Scientist: The target is a GNAT family acetyltransferase from Sphingobacterium: MNTLNITYAEISEAELISEIGKKSYWETYPSILTAEQIDFMLNKNYTMEAIKTLMGSGQDFYVLYEDSVAMGFVAVQVKEQTILRIEKLYLLSAAKGKGYGKRLLDFAAQLGKSRDLLKLELNVNRSNPAYHFYLKQGFLVTETVDIPYYDYVLDDYVMQKALQH

The starting design is a 70-residue minibinder: MFPFEMSYEEALGAAEFFEAHGPEEFARAIEVLREALAKHRPGDIIEILLDEDDPEDERLLDAFADYFTG

Here is the predicted structure of the unmutated complex.
């Protein structure tokens, strides 16, 4: 019997978040990105200091635990006073395939509802098959964006789901 | 029916991942992916149709989502 808990991460837990993010990246992206690119992304965005800065600027982090073992996290931030934006959603390899991504997504939706927000929002790369999962979860494409990012372009959908009050 | 699309290369990577991480636990996901791969060629787009009312297919969708999320 597995006990799942999703809990708010305090600033003292920024190192845990950093370690999950780094591990998830190294487990997921070596077949897609060079080690140099991964190292650059991680040193820019997933250091303990970067995570603490985000926490201090209003990004809230929630860790999923399976039997007290951290398995992944979701990071959210209020946008334009009405939208809960999912900034990050990561699972360690050991957690994948168990439906924990849906658990984190549903948690974020409930957070948005409890905060009386109108929409849940995320970006997904237009080529990422996860797009189909988000459609099934009730998200719709609201914008197609091309974001310059160093030597390449992030070609994303912005997707939003209405939160029912 | 609900479509879930991925490239041949993405399906291969997913099948290999599930085989390495839990061949018995993920037997259905592996079966669906390997059956699709057998009908396609490298470079193809694979469409997997999932029944939104079938709990087995809901679990399959969730497993694929976990793999492609991050």

Where do they meet?

Colleague: The site takes in the target's strand residues L89 to L91, the K96 to G99 loop with its flanking helices, and the stretch from S127 to Q137. The binder approaches mainly with its first strand and its first and third helices. All structures and binding effects here are predictions from computer-modelled interfaces, and none is measured. Each mutant is compared with the template, the best design so far.

Scientist: The binder's L61, in the third helix, rests against the target's F133 and K136. Is L61I predicted to be deleterious to binding?

Colleague: Yes, severely. The mutant has no reliable placement on the target. Isoleucine branches right beside the backbone, which may suit both the helix and this surface less well than leucine does.

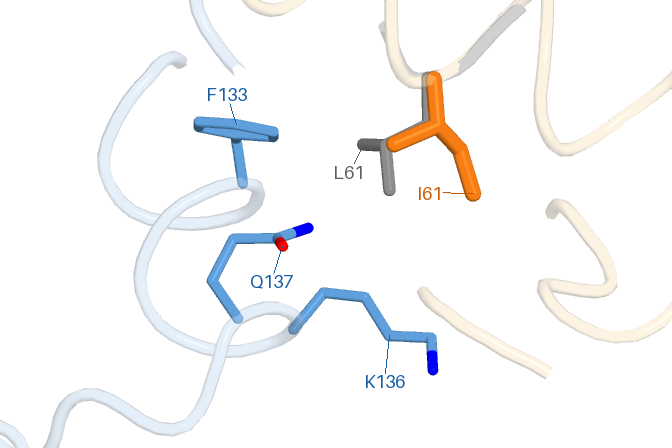
L61I, laid onto the earlier design's pose, near target F133, K136 and Q137, with the old side chain gray, the new one orange and target residues blue. Only one of the repeated predictions is pictured each time, with dashes for its possible hydrogen bonds; the description keeps to bonds found in a majority of the models.

Scientist: E10, in the binder's first helix, lies against the target's P129. Might the E10Q mutant be expected to bind more poorly?

Colleague: No, it should bind better. Q10 keeps the P129 contact and adds a hydrogen bond to the target's S127 backbone. The likely reason is that an amide can donate a hydrogen bond to a backbone carbonyl, which a charged carboxylate cannot. E10Q joins the template.

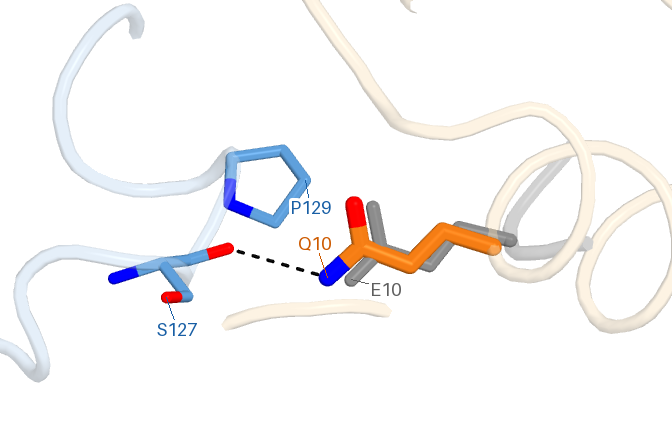
E10Q with target S127 and P129.

Scientist: The binder's D66, in the third helix, nestles against the target's L91, K96, G97 and G99, and hydrogen bonds to the backbone from G97 through G101. How would you rate D66E?

Colleague: Most likely very harmful, with no credible bound arrangement predicted. The target's glycine-rich loop appears to cradle the carboxylate with its backbone NH groups. Glutamate keeps the charge, but its extra methylene probably carries that group out of register.

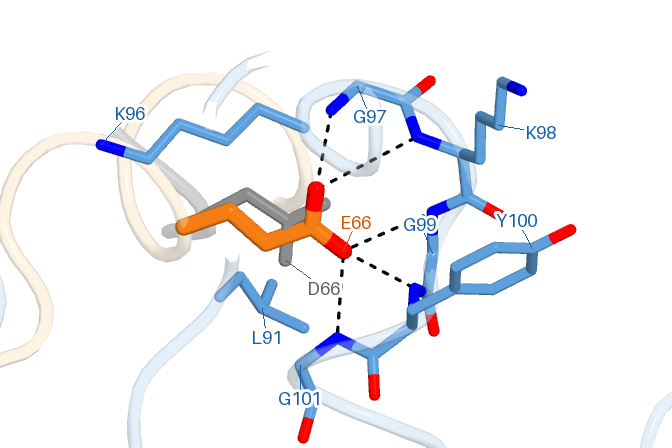
D66E with target L91 and K96 through G101.

Scientist: T69, in the binder's closing loop, only grazes the target's L89, A130 and Y134. Is the T69I mutant a stronger binder?

Colleague: Yes, it is predicted to be stronger. I69 settles against the target's L89, G101 and F133. Exchanging a hydroxyl for a larger hydrocarbon group probably fills this mostly nonpolar recess better. The template now carries E10Q and T69I.

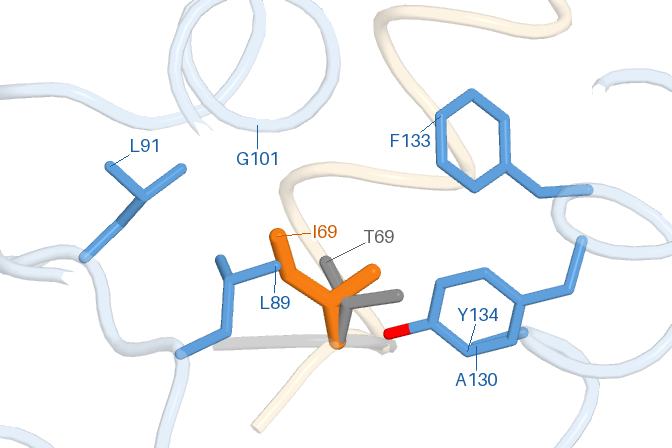
T69I with target L89, L91, G101, A130, F133 and Y134.

Scientist: The backbone of the binder's Y67, in the third helix, hydrogen bonds to the target's K96. Is Y67H deleterious?

Colleague: Yes, according to the prediction. H67 merely brushes K96. The binder's G70 gains a backbone hydrogen bond to target Y90, but its A63 and I69 lose contact with target G97 and G101, respectively. Tyrosine may help seat this end of the helix, so it stays.

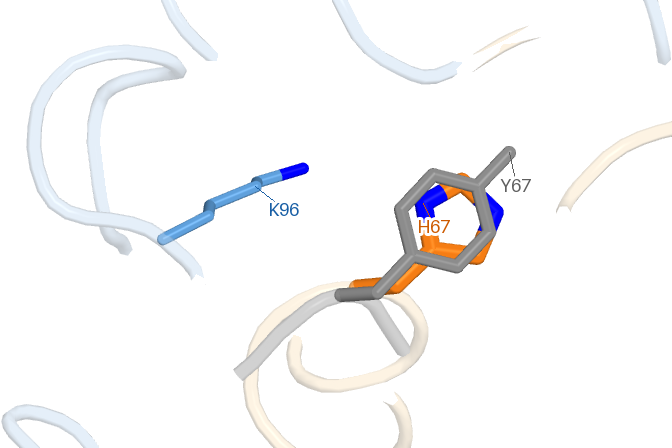
Y67H with target K96.

Scientist: Back to the binder's D66 and its hydrogen bonds to the target's glycine-rich loop. Might D66F be expected to bind more poorly?

Colleague: Yes, far poorer binding is expected, and the modelling finds no convincing complex. A phenyl ring is bulky and cannot take over those hydrogen bonds. Together with D66E, this suggests that the loop needs both a carboxylate and a short reach.

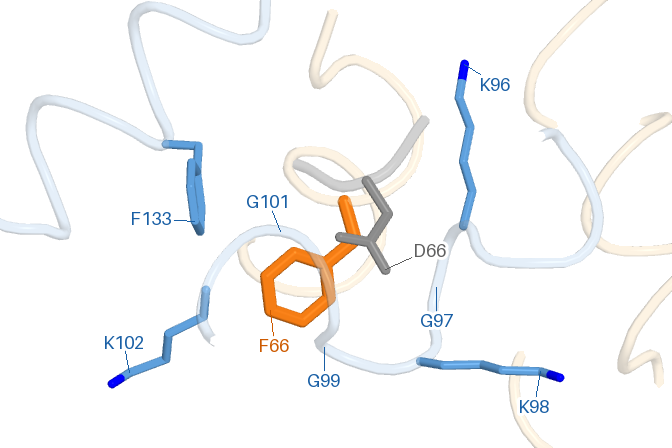
D66F with target K96 through G99, G101, K102 and F133.

Scientist: E52, in a binder loop, makes glancing contact with the target's K136. How does E52D rate?

Colleague: Neutral, most likely. D52 is modelled just as loosely against K136. At this edge of the interface, the exact length of an acidic side chain seems to matter little. The template keeps E52.

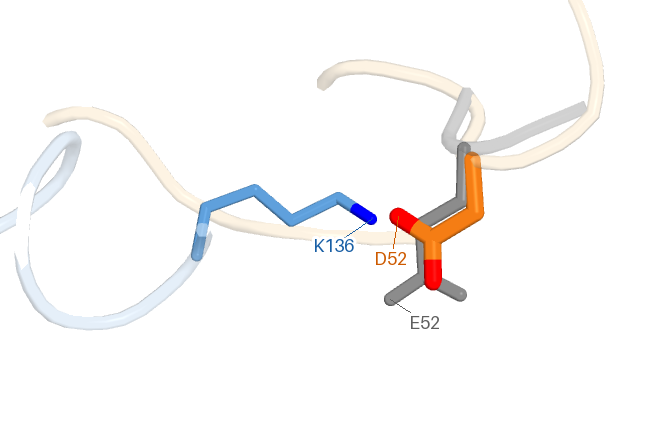
E52D with target K136.

Scientist: Now F4I, A63R and Y67K together. The binder's F4, in the first strand, lies on target P129 and H132. In the third helix, A63 meets target G97, and Y67 has its backbone bond to K96. Is this mutant a stronger binder?

Colleague: No, it is predicted to be weaker. I4 keeps H132 but loses P129. R63 stays against G97 and adds a hydrogen bond to its backbone, while K67 trades the K96 bond for one to the target's E27 backbone. The lost contacts may outweigh the new ones, though no single replacement can be blamed.

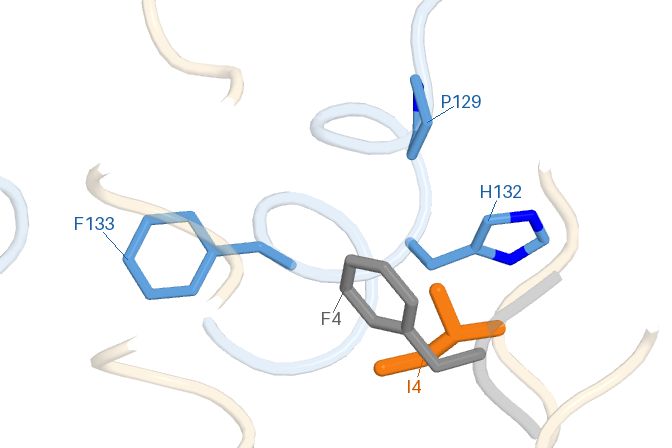
F4I with target P129, H132 and F133.

Scientist: In the binder's second helix, E25 skims target K98 and F26 leans on G97. L61 still rests on target F133 and K136. Is combining E25A, F26A and L61M deleterious?

Colleague: No, it is predicted to be neutral, and the template stands. Neither alanine keeps a consistent contact, and M61 retains only F133. However, the binder's F18 now meets target G97, and its P23 meets G97 and K98, which may compensate. Methionine, flexible and unbranched, seems tolerable at 61 in this combination.

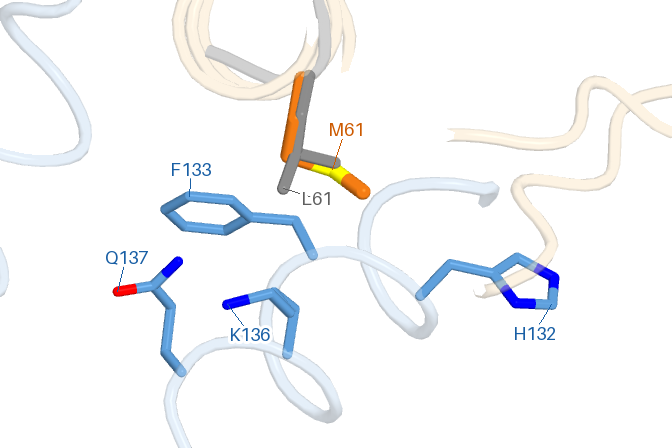
L61M with target H132, F133, K136 and Q137.

Scientist: Take the binder's E52 again, just within reach of target K136. Might E52W be expected to bind more poorly?

Colleague: Yes, much poorer binding is expected. W52 makes a backbone hydrogen bond to K136, but the binder shifts position. Its M1, F4 and E5 find new contacts with target D156, N128 and I32, respectively, while F2 leaves K136, and P3 and F4 lose their hold on H132. The large indole may be hard to accommodate without displacing the first strand.

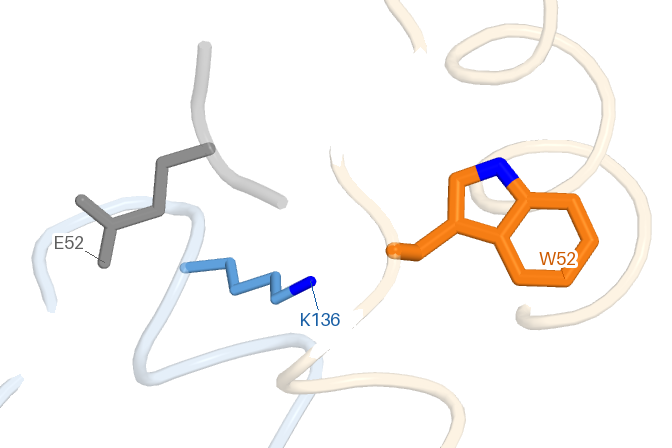
E52W with target K136, the old binder laid onto the new pose.

Scientist: The binder's terminal residue, G70, makes a backbone hydrogen bond to target Y29. How would you rate G70N?

Colleague: Most likely neutral in its predicted effect. N70 gives up that bond, hydrogen bonds to target S24 and T28, and rests against Y90. This looks like an even exchange, and the template keeps glycine.

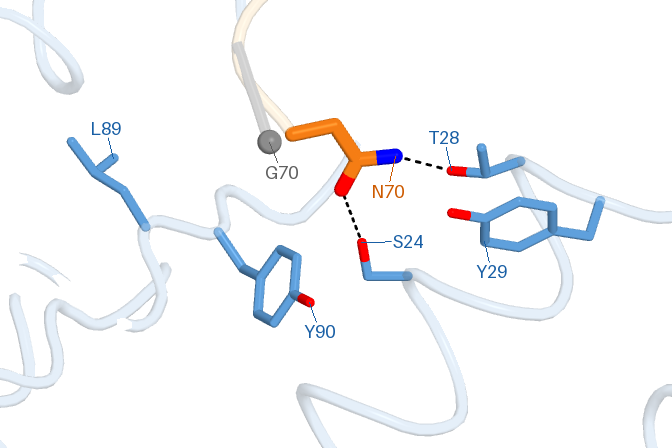
G70N with target S24, T28, Y29, L89 and Y90.

Scientist: Consider H21Q, D62N and A65G. The binder's H21, in the first helix, grazes target S93. In the third helix, D62 lightly contacts target G99, K102 and F133, and A65 sits against F133. Is this mutant a stronger binder?

Colleague: Yes, stronger in the prediction. Q21 hydrogen bonds to the S93 backbone, N62 lies against K102, and G65 only brushes F133. The binder's E52 now rests on target K136, and I69 gains Y134 while losing G101. The amides may suit these polar edges, and glycine may let the helix settle differently, but their contributions cannot be separated. All three enter the template.

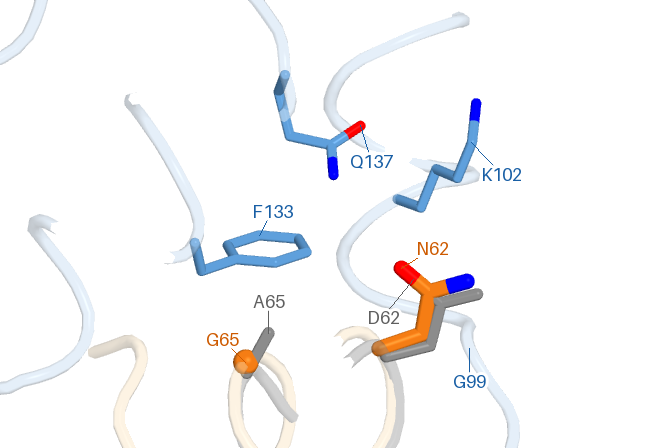
D62N and A65G with target G99, K102, F133 and Q137.

Scientist: P3, in the binder's first strand, hydrogen bonds through its backbone to target H132. Is P3F deleterious?

Colleague: No, the predicted effect is neutral. F3 keeps the same bond, and its ring finds no additional contact, so the backbone probably does the work here. Proline remains.

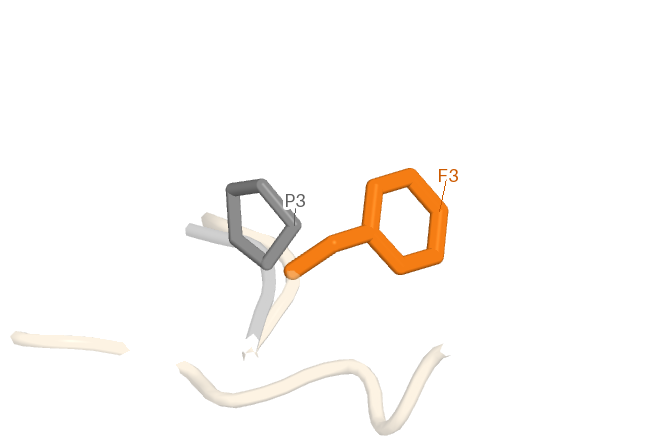
P3F, with no target residue close enough to be drawn.

Scientist: The binder's F4 covers target P129, H132 and F133, Q10 bonds to S127 and touches P129, and D66 grips the glycine-rich loop. Might a mutant with F4Y, Q10Y and D66M be expected to bind more poorly?

Colleague: Yes, it should bind far more poorly, and no dependable pose emerges. Methionine has no carboxylate to offer the loop. Given the single replacements at 66, that loss could be enough, which leaves the effect of either tyrosine unknown.

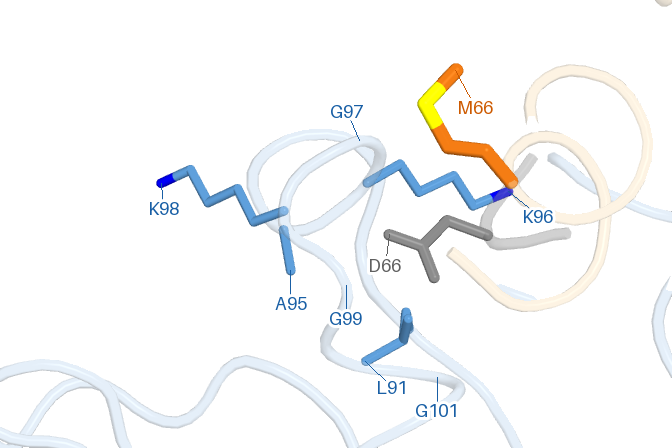
D66M with target L91, A95 through G99, and G101.

Scientist: How do F17Y, F26W and G70K rate together? The binder's F17, in the first helix, lies against target S93 and K96, F26 contacts G97, and G70 has its backbone bond to Y29.

Colleague: Very harmful, most likely, although the modelled local contacts look reasonable. Y17 hydrogen bonds to the S93 backbone and keeps K96, and W26 stays on G97. K70 lies against Y29 and Y90 and forms a bond between its backbone and that of L91. Elsewhere, the binder loses the bond from Q21 to S93, along with the contacts of E52 with K136 and N62 with K102. The added bulk may disturb the wider fit, but the contacts do not fully explain so large a drop.

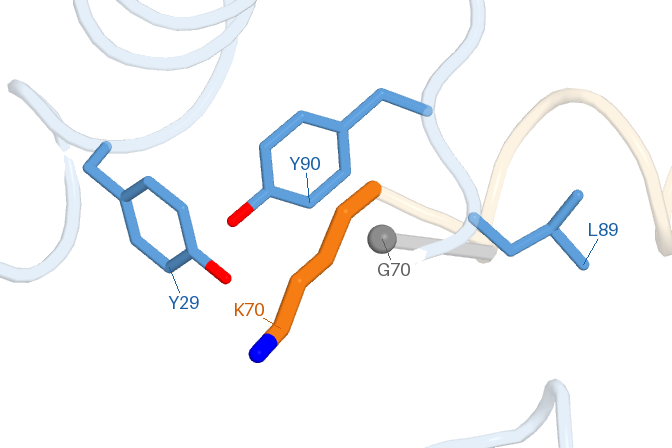
G70K with target Y29, L89 and Y90.

Scientist: The binder's F18, in the first helix, skims target G97, while D66 bonds to the loop backbone and Y67 to K96. Is the mutant with F18I, D66F and Y67R a stronger binder?

Colleague: No, it is predicted to be far weaker, with no trustworthy docked position. D66F has that effect alone, so little can be inferred about the other replacements.

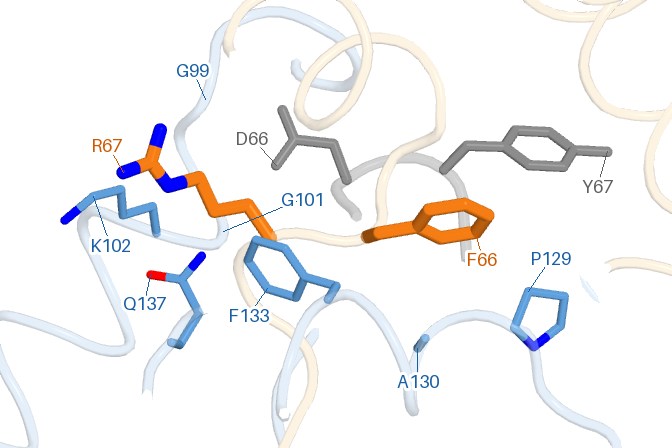
D66F and Y67R, laid onto the earlier design's pose, near target G99, G101, K102, P129, A130, F133 and Q137.

Scientist: What about F18V, L61F and F68L? The binder's F18 is near target G97, and L61 is against F133 and K136. F68, in the third helix, lies on target P129 and A130, with a backbone hydrogen bond to N128. Is this combination deleterious?

Colleague: Yes, strongly so in the prediction. V18 has no lasting contact, F61 keeps both partners, and L68 retains N128 and A130 but loses P129. The binder's Y67 gains side contacts with target K96 and G97, yet P3 loses its H132 bond and F4 slips off P129 and H132. Reshaping these hydrophobic residues may unseat the first strand, though the responsible replacement is unclear.

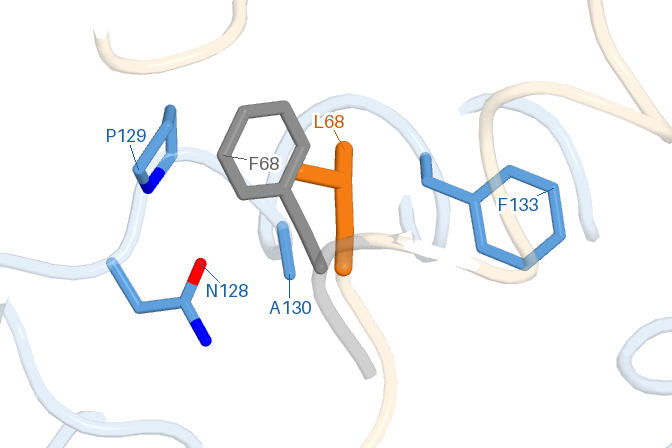
F68L with target N128, P129, A130 and F133.

Scientist: Which design comes out best overall?

Colleague: The template carrying E10Q, H21Q, D62N, A65G and T69I, which is predicted to bind far better than the starting design and has a confidently modelled interface.

Its sequence is: MFPFEMSYEQALGAAEFFEAQGPEEFARAIEVLREALAKHRPGDIIEILLDEDDPEDERLLNAFGDYFIG

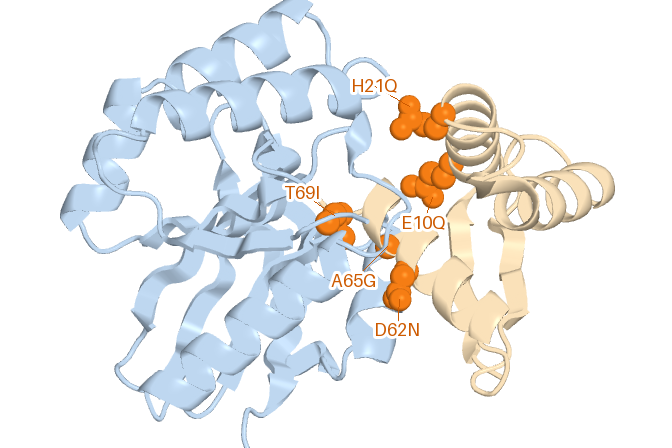
The whole final complex, with the target pale blue, the binder pale orange and the side chains that differ from the start as orange spheres.

Scientist: So what does this target want from a binder?

Colleague: Above all, the predictions favor aspartate at binder position 66, facing the target's G97 to G101 backbone. They also favor hydrophobic cover for the target's P129, H132 and F133, supplied by the binder's F4, L61 and F68, and isoleucine at 69 against target L89, L91, F133 and Y134. Glutamine at 10 reaches the target's S127 backbone, and tyrosine is preferred at 67. Q21, N62 and G65 are supported only as a set.

Binder positions 3 and 70 allow some variation, as does the length of the acid at 52. The predictions argue against lengthening or removing the carboxylate at 66, against isoleucine at 61 and against tryptophan at 52. They also discourage gaining a local contact at the expense of the first strand's hold on the target's P129 and H132.